The target is an anti-anti-sigma factor from Mycobacteriaceae.

Target sequence: MSLSLTITTAGGSACLRVAGELDYQNTTELVTAVSQLITQQPAPTQIHLDFSELVFCDSAGLSGLLLVHRQTDQAGIELHLDQRPLVLDRLLHTTGTYEHLVTSVGRETATADPQGRNDTRPGETRVR

Starting minibinder sequence: LSPPVRFFFENRDDPAARELLDLILIRRVYPPEELRRRGLIKRAKRKLKLAKELVKNSSPEIKKYFEEAEKEWKEYIKEAEELQ

Backbone model:
Amino acid sequence: MSLSLTITTAGGSACLRVAGELDYQNTTELVTAVSQLITQQPAPTQIHLDFSELVFCDSAGLSGLLLVHRQTDQAGIELHLDQRPLVLDRLLHTTGTYEHLVTSVGRETATADPQGRNDTRPGETRVR
Amino acid sequence: LSPPVRFFFENRDDPAARELLDLILIRRVYPPEELRRRGLIKRAKRKLKLAKELVKNSSPEIKKYFEEAEKEWKEYIKEAEELQ
Repeated sequence: MSLSLTITTAGGSACLRVAGELDYQNTTELVTAVSQLITQQPAPTQIHLDFSELVFCDSAGLSGLLLVHRQTDQAGIELHLDQRPLVLDRLLHTTGTYEHLVTSVGRETATADPQGRNDTRPGETRVR
Repeated sequence: LSPPVRFFFENRDDPAARELLDLILIRRVYPPEELRRRGLIKRAKRKLKLAKELVKNSSPEIKKYFEEAEKEWKEYIKEAEELQ
């Protein structure tokens, strides 16, 4: 069983479906594919990794995800890990990488307090 | 994170440490029944063989963790092989 990557682009987003096994033999394929998206003209503003068909991921695969996250972060591109199967979430939680890879992308973290009313104070702190 | 996992994660650029991390983590991610159901037993055996080769040139600390990890990994594979 091997890795299969399918790229779809639309409206400033790129979706990369990651199917099969992500391990030592093929992690470079994922990293290369993302690197190529980053260097496109124009580059996407968001890259979505779709893991709905992911069967296996080990520490080498995780290292590849961390490198991809670093590359997209350096390029100012949001990275989204979508449709994660349970086995991937287990790996991310067990290694303590879930927050870094999943929840850090423009999300709730310490800034989540939606306000849409006139009683909102301007200039309030949101980093807490 | 348990101390062994944290140590290997901090040393993940070392192939031996990365493979030892797998010997610890994959058992938590794929219970024996999942390993068997997904057809991963042969891969698990290959991962042990690779880890053993890589550890030969590794630090004493990594070799120490390999000895414990190898015992647990062999039991894990045997458990998965004995499932129906």

Every structure here is computed, and so is every verdict on whether a mutation helps, harms or preserves binding; nothing was measured.

The first trial makes Asp22Asn + Leu25Tyr + Arg28Thr in the binder, and predicted affinity falls sharply. No reliable bound arrangement emerges, so only the old contacts offer clues. In the parent, here the starting design, Asp22 in helix 2 hydrogen-bonds to the backbone and side chain of the target's Ser59. Leu25 rests against the target's Thr94 and Thr95, while Arg28 only grazes the surface. Asparagine may weaken those bonds, or tyrosine may be too bulky.

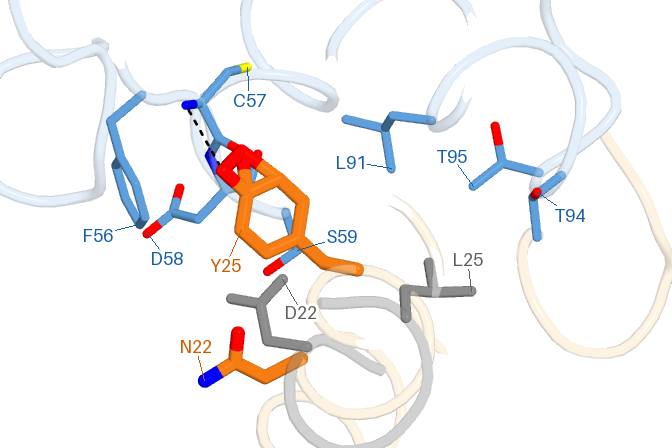
Leu25Tyr and Asp22Asn near Asp58, Ser59, Thr94 and Thr95, with old side chains in gray, new ones in orange and target residues in blue. Each close-up shows one of several predicted models, with close polar atoms joined by dashes; the text counts only contacts that most of the models share.

With Arg43Lys + Leu50Arg, both in helix 4, the modelled interaction gets much stronger. Lysine keeps arginine's salt bridges to the target's Glu21 and Asp23 and its packing on Phe56, and now lies against Glu21 too. Leu50 had no lasting contact, whereas the longer Arg50 reaches the target's Tyr24. Positive charge is thus retained at an acidic patch while the interface widens, though either mutation could account for the gain. This design becomes the parent.

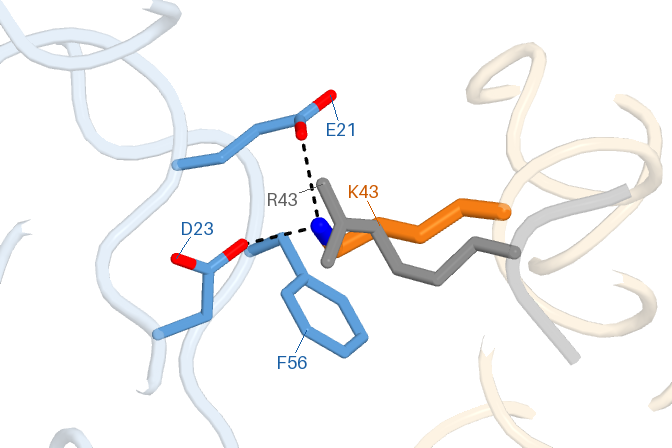
Arg43Lys beside the target's Glu21, Asp23 and Phe56.

Next comes Arg12Ile + Arg36Lys + Lys47Tyr, and predicted affinity falls steeply. Binder positions 12 and 36 make no stable contact before or after. Lys47, in helix 4, formed a salt bridge with the target's Asp58; tyrosine hydrogen-bonds to that residue instead and packs against it, Tyr24 and Phe56. The binder's Ile26 also loses touch with Asp58. A neutral ring may be a poor substitute for a charge here, even when it touches more residues.

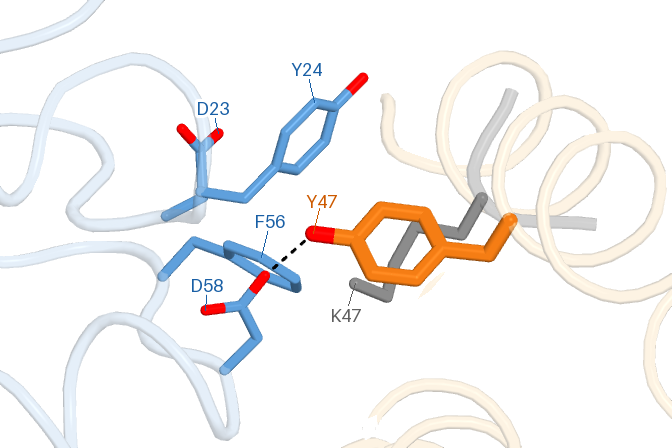
Lys47Tyr among the target's Asp23, Tyr24, Phe56 and Asp58.

Arg12Ile + Leu35Ala makes the modelled interaction far weaker, and the binder cannot be placed with confidence. Neither Arg12, in a loop, nor Leu35, in helix 3, had a persistent hold on the target, so the contacts do not explain this. Shortening the leucine might disturb the binder's own fold.

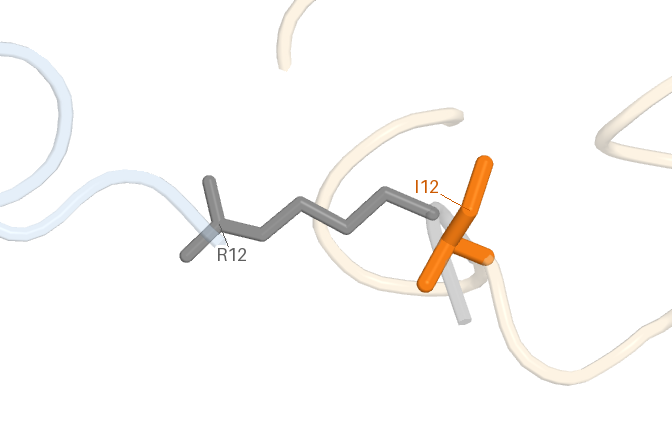
Arg12Ile, with no target residue near enough to draw.

Under Phe8Tyr + Asp22Arg + Arg38His, predicted affinity falls a long way, again without a dependable model of the complex. Phe8 was off the interface, but Arg38 in helix 3 hydrogen-bonded to the backbone of the target's Val55 and packed on Val87, a reach histidine may lack. Arginine at 22 looks attractive beside the target's negative Asp58, yet it cannot accept hydrogen bonds from Ser59 as aspartate can. Removing an apparent repulsion may cost more than it saves.

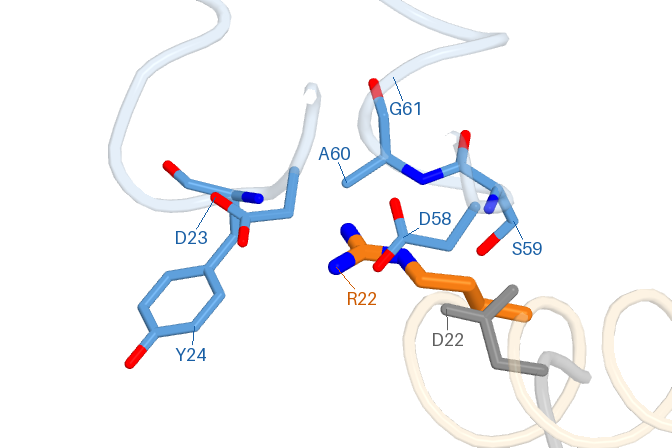
Asp22Arg, laid onto the parent's pose, near the target's Asp58, Ser59 and Ala60.

The following trial, Arg36Lys + Lys47Tyr, gives a weaker modelled interaction. Lys36 stays clear of the target, while Tyr47 trades the Asp58 salt bridge for a hydrogen bond and packs on the target's Phe56. The loss is smaller than when Arg12Ile accompanied this pair, suggesting that isoleucine added a cost in that setting. The surrendered ion pair is the likeliest source of the rest.

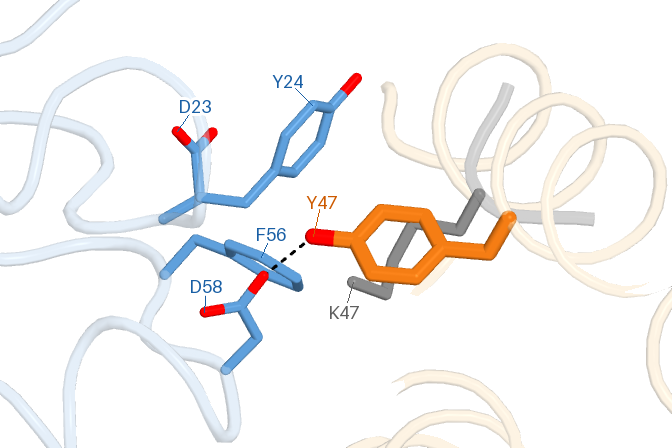
Lys47Tyr with the target's Tyr24, Phe56 and Asp58.

For Leu40Phe + Lys43Arg, predicted affinity falls heavily. Phenylalanine at 40, in helix 4, packs on the target's Phe56 just as leucine did. The restored Arg43 keeps the salt bridges to Glu21 and Asp23 but packs on neither, and the binder's Arg38 leaves the target's Val87. These are modest changes for so large a loss; perhaps two bigger side chains fit less well around Phe56.

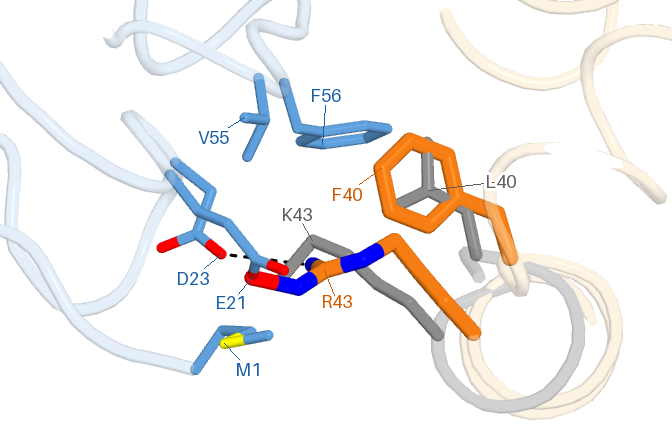
Lys43Arg and Leu40Phe by the target's Glu21, Asp23, Val55 and Phe56.

Phe7Tyr + Phe9Leu + Arg12Ile is tried next, and predicted affinity rises. In the parent, Phe9 of helix 1 only brushed the target's Thr95. Leu9 settles against Ser59, Leu62 and Leu66, and its backbone hydrogen-bonds to Ser63. Nearby, the binder's Val5 gains contact with Thr95, and Arg6 packs on Thr97 and hydrogen-bonds to His100. Tyr7 and Ile12 make no regular contact. The smaller leucine plausibly lets helix 1 sit better, though it is not tested alone. All three mutations pass into the new parent.

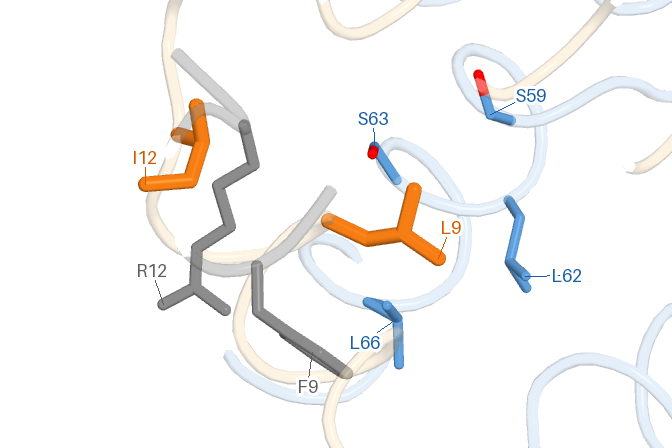
Phe9Leu and Arg12Ile near the target's Ser59, Leu62, Ser63 and Leu66, with the old binder laid onto the new pose.

The modelled interaction gets much weaker with Arg28Glu + Leu40Phe. Position 28 only skims the target's Arg90 with either charge, so no salt bridge results. Phe40 adds the target's Glu21 to its Phe56 contact, but the binder's Val5 and Arg6 lose their hold on Thr95, Thr97 and His100. A local addition can evidently come with losses at the other end of the interface.

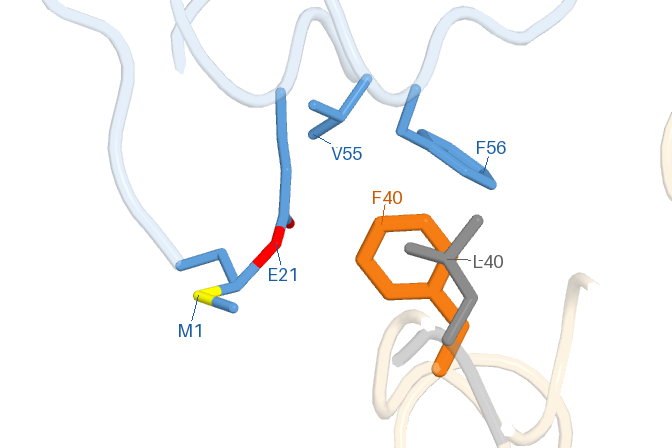
Leu40Phe next to the target's Glu21, Val55 and Phe56.

After Ile26Leu + Leu40Phe + Lys47Tyr, predicted affinity falls sharply. Ile26 in helix 2 packed on the target's Phe56 and Asp58, and leucine keeps only Asp58. The binder shifts, leaving Phe40 and Tyr47 without stable contacts and Arg6 detached from Thr97 and His100. Much of the packing around Phe56 disappears along with the Asp58 salt bridge, which could well explain the result.

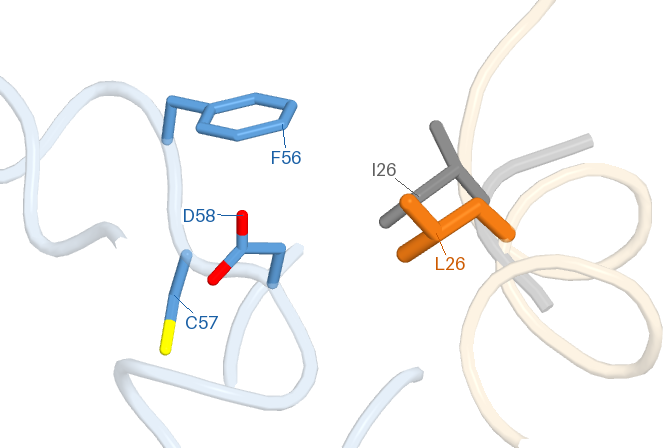
Ile26Leu beside the target's Phe56, Cys57 and Asp58.

The helix 2 pair Glu19Asp + Leu25Ala leaves the modelled interaction far weaker. Position 19 is marginal with either acid. Leu25, however, lay against the target's Leu91, Thr94 and Thr95, and alanine scarcely reaches Thr94. The binder moves, bringing its Phe8 onto the target while Arg6 loses its contacts. A methyl group is probably too small to cover this patch.

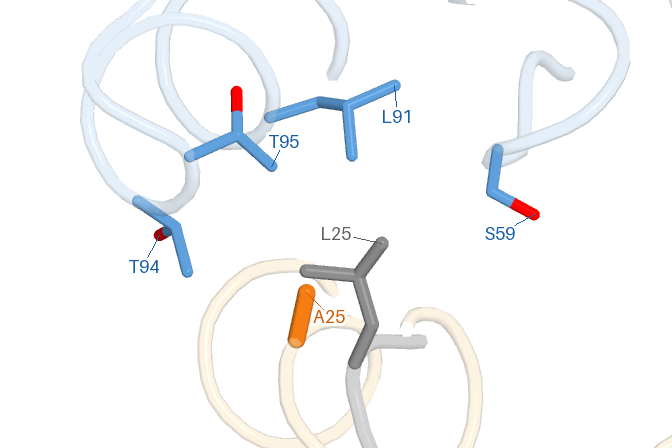
Leu25Ala facing the target's Leu91, Thr94 and Thr95.

With Glu34Gln + Lys43Asp, predicted affinity falls by a wide margin and the binder changes position. Glu34 in helix 3 packed on the target's Val87, while glutamine only grazes Val55. Asp43 loses everything lysine had with the target's Glu21, Asp23 and Phe56. A short, negative side chain facing two carboxylates should be repelled, making this the more likely cause.

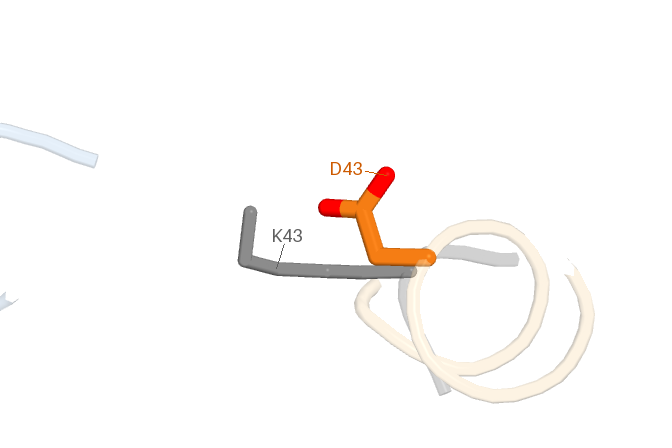
Lys43Asp, with the old binder laid onto the new pose and no target residue close enough to show.

Leu40Phe + Lys47Tyr + Phe66Tyr makes the modelled interaction much weaker. The binder's position 66, in helix 5, is off the interface throughout. In a shifted complex, Phe40 and Tyr47 give up the contacts their predecessors made with the target's Phe56 and Asp58. The binder's Arg38 finds a salt bridge to Glu21, but this apparently cannot make up for those losses and the release of Arg6.

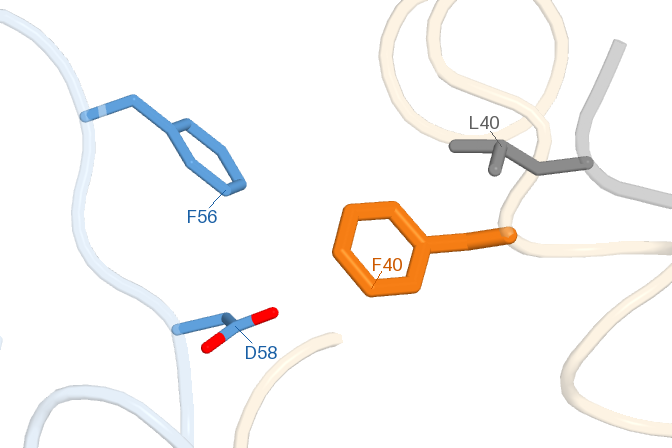
Leu40Phe near the target's Phe56 and Asp58, with the old binder laid onto the new pose.

When the mutations are Glu19Met + Leu40Phe + Lys47Tyr, predicted affinity falls. Met19 loses glutamate's faint touch on the target's Tyr24. Both rings engage this time: Phe40 packs on Glu21, Val55 and Phe56, and Tyr47 on Tyr24, Phe56 and Asp58, with a hydrogen bond to the latter. That may soften the loss, but the Asp58 salt bridge is still gone, and the binder's Val5, Arg6 and Leu9 each give up some packing.

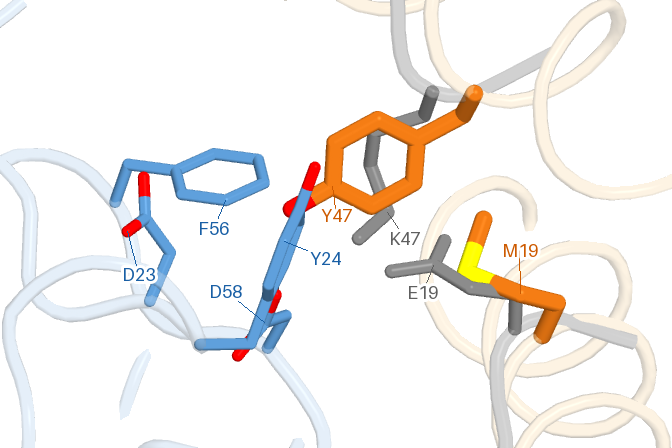
Lys47Tyr and Glu19Met around the target's Asp23, Tyr24, Phe56 and Asp58.

Leu9Tyr + Arg18Leu + Asp22Val yields a far weaker modelled interaction, with no trustworthy placement of the binder. Tyrosine returns a large ring to the site where Leu9 fitted against the target's Ser59, Leu62 and Leu66. The nonpolar side chains at 18 and 22 cannot reproduce the hydrogen bonds of Arg18 to the target's Ser63 or of Asp22 to Ser59. Any of these could be decisive.

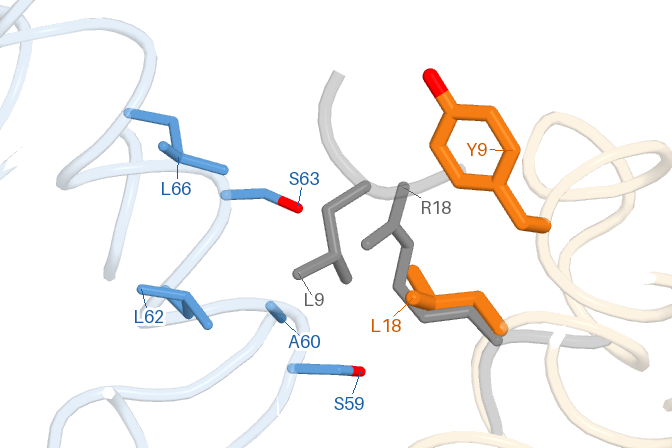
Leu9Tyr and Arg18Leu, laid onto the parent's pose, near the target's Ser59, Leu62, Ser63 and Leu66.

Predicted affinity falls steeply for Lys47Tyr + Ser58Ala. The binder's Ser58 sits in a loop, and neither it nor alanine engages the target. Tyr47 again replaces the salt bridge to the target's Asp58 with a hydrogen bond and packing, while Val5 and Arg6 lose contacts across the interface. Position 47 is the natural suspect, although an effect of alanine on the loop cannot be excluded.

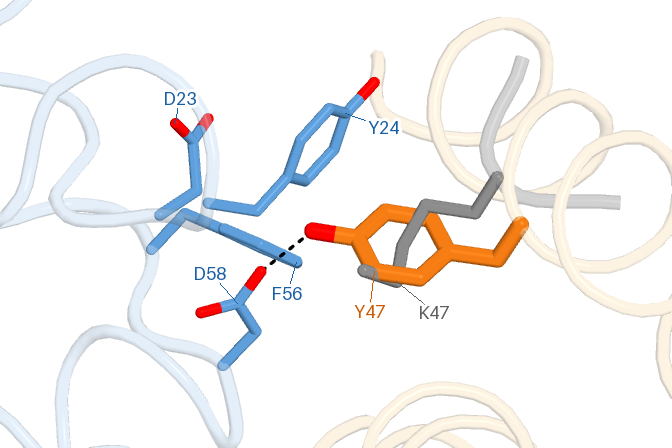
Lys47Tyr against the target's Tyr24, Phe56 and Asp58.

With Arg6Lys + Val29Tyr + Tyr30Leu, the modelled interaction gets weaker. Lys6 keeps none of arginine's contacts with the target's Leu66, Thr97 and His100. Tyr29 preserves valine's packing on Val87, Arg90 and Leu91 and takes over Tyr30's hydrogen bond to the Cys57 backbone, but loses the backbone bond to Arg90. Leu30 keeps Phe56 and drops Val87. The binder shifts and Leu9 loses packing, so the relocated tyrosine seems to compensate only in part.

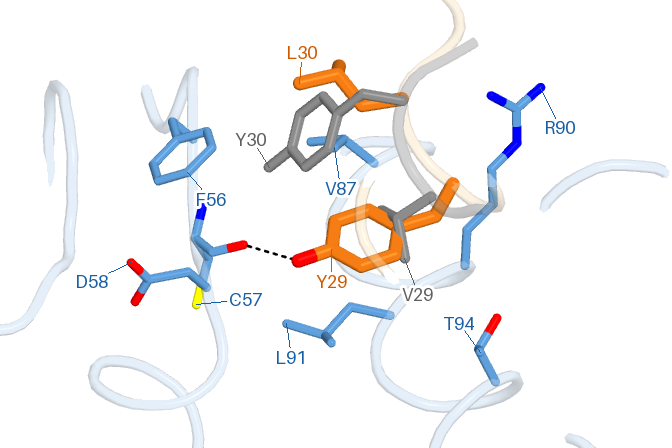
Val29Tyr and Tyr30Leu among the target's Phe56, Cys57, Val87, Arg90 and Leu91.

Ile26Leu + Lys47Tyr makes predicted affinity fall greatly. Leu26 again misses the target's Phe56, suggesting that isoleucine's branching suits this spot better. Tyr47 reaches Phe56 and Tyr24 and hydrogen-bonds to Asp58, but the salt bridge is lost, as are the contacts of Val5 and Arg6 with Thr95, Thr97 and His100.

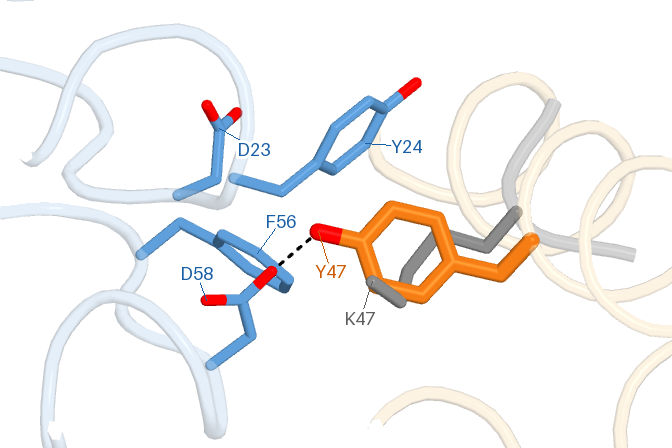
Lys47Tyr alongside the target's Asp23, Tyr24, Phe56 and Asp58.

The best design overall carries Phe7Tyr + Phe9Leu + Arg12Ile + Arg43Lys + Leu50Arg. Its predicted affinity is far above that of the starting design, and its interface is modelled with confidence.

Final sequence: LSPPVRYFLENIDDPAARELLDLILIRRVYPPEELRRRGLIKKAKRKLKRAKELVKNSSPEIKKYFEEAEKEWKEYIKEAEELQ

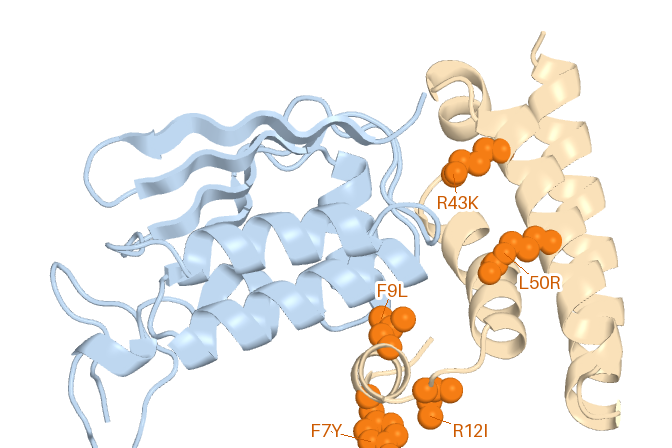
The whole final complex, with the target in pale blue, the binder in pale orange and the side chains that differ from the start as orange spheres.

Since the mutations came in groups, the preferences at single positions are inferences. The predictions favor positive side chains along binder helix 4: lysine at 43 for the target's Glu21 and Asp23, and lysine at 47 for Asp58. Arginine at 50 completes this face by packing on and hydrogen-bonding to Tyr24.

For nonpolar packing, they favor mid-sized aliphatic residues in the binder: Leu9 against Leu62 and Leu66, Leu25 against Leu91, Thr94 and Thr95, Val29 against Val87, Arg90 and Leu91, and Ile26 and Leu40 against Phe56. They also favor keeping the binder's hydrogen bonds, from Asp22 to Ser59, Tyr30 to the Cys57 backbone, Arg38 to the Leu54 and Val55 backbone, Arg18 to Ser63 and Arg6 to His100. A salt bridge from the binder's Glu10 to Arg70 adds to the hold of helix 1.

The changes to avoid, by these predictions, are an acid at 43, tyrosine at 47, phenylalanine at 40, leucine at 26, a much smaller or larger residue at 25, and replacing Asp22 merely because it lies near a like charge. Extra bulk at one site repeatedly comes with lost contacts elsewhere, so the predictions favor side chains that fit while leaving the whole binder seated.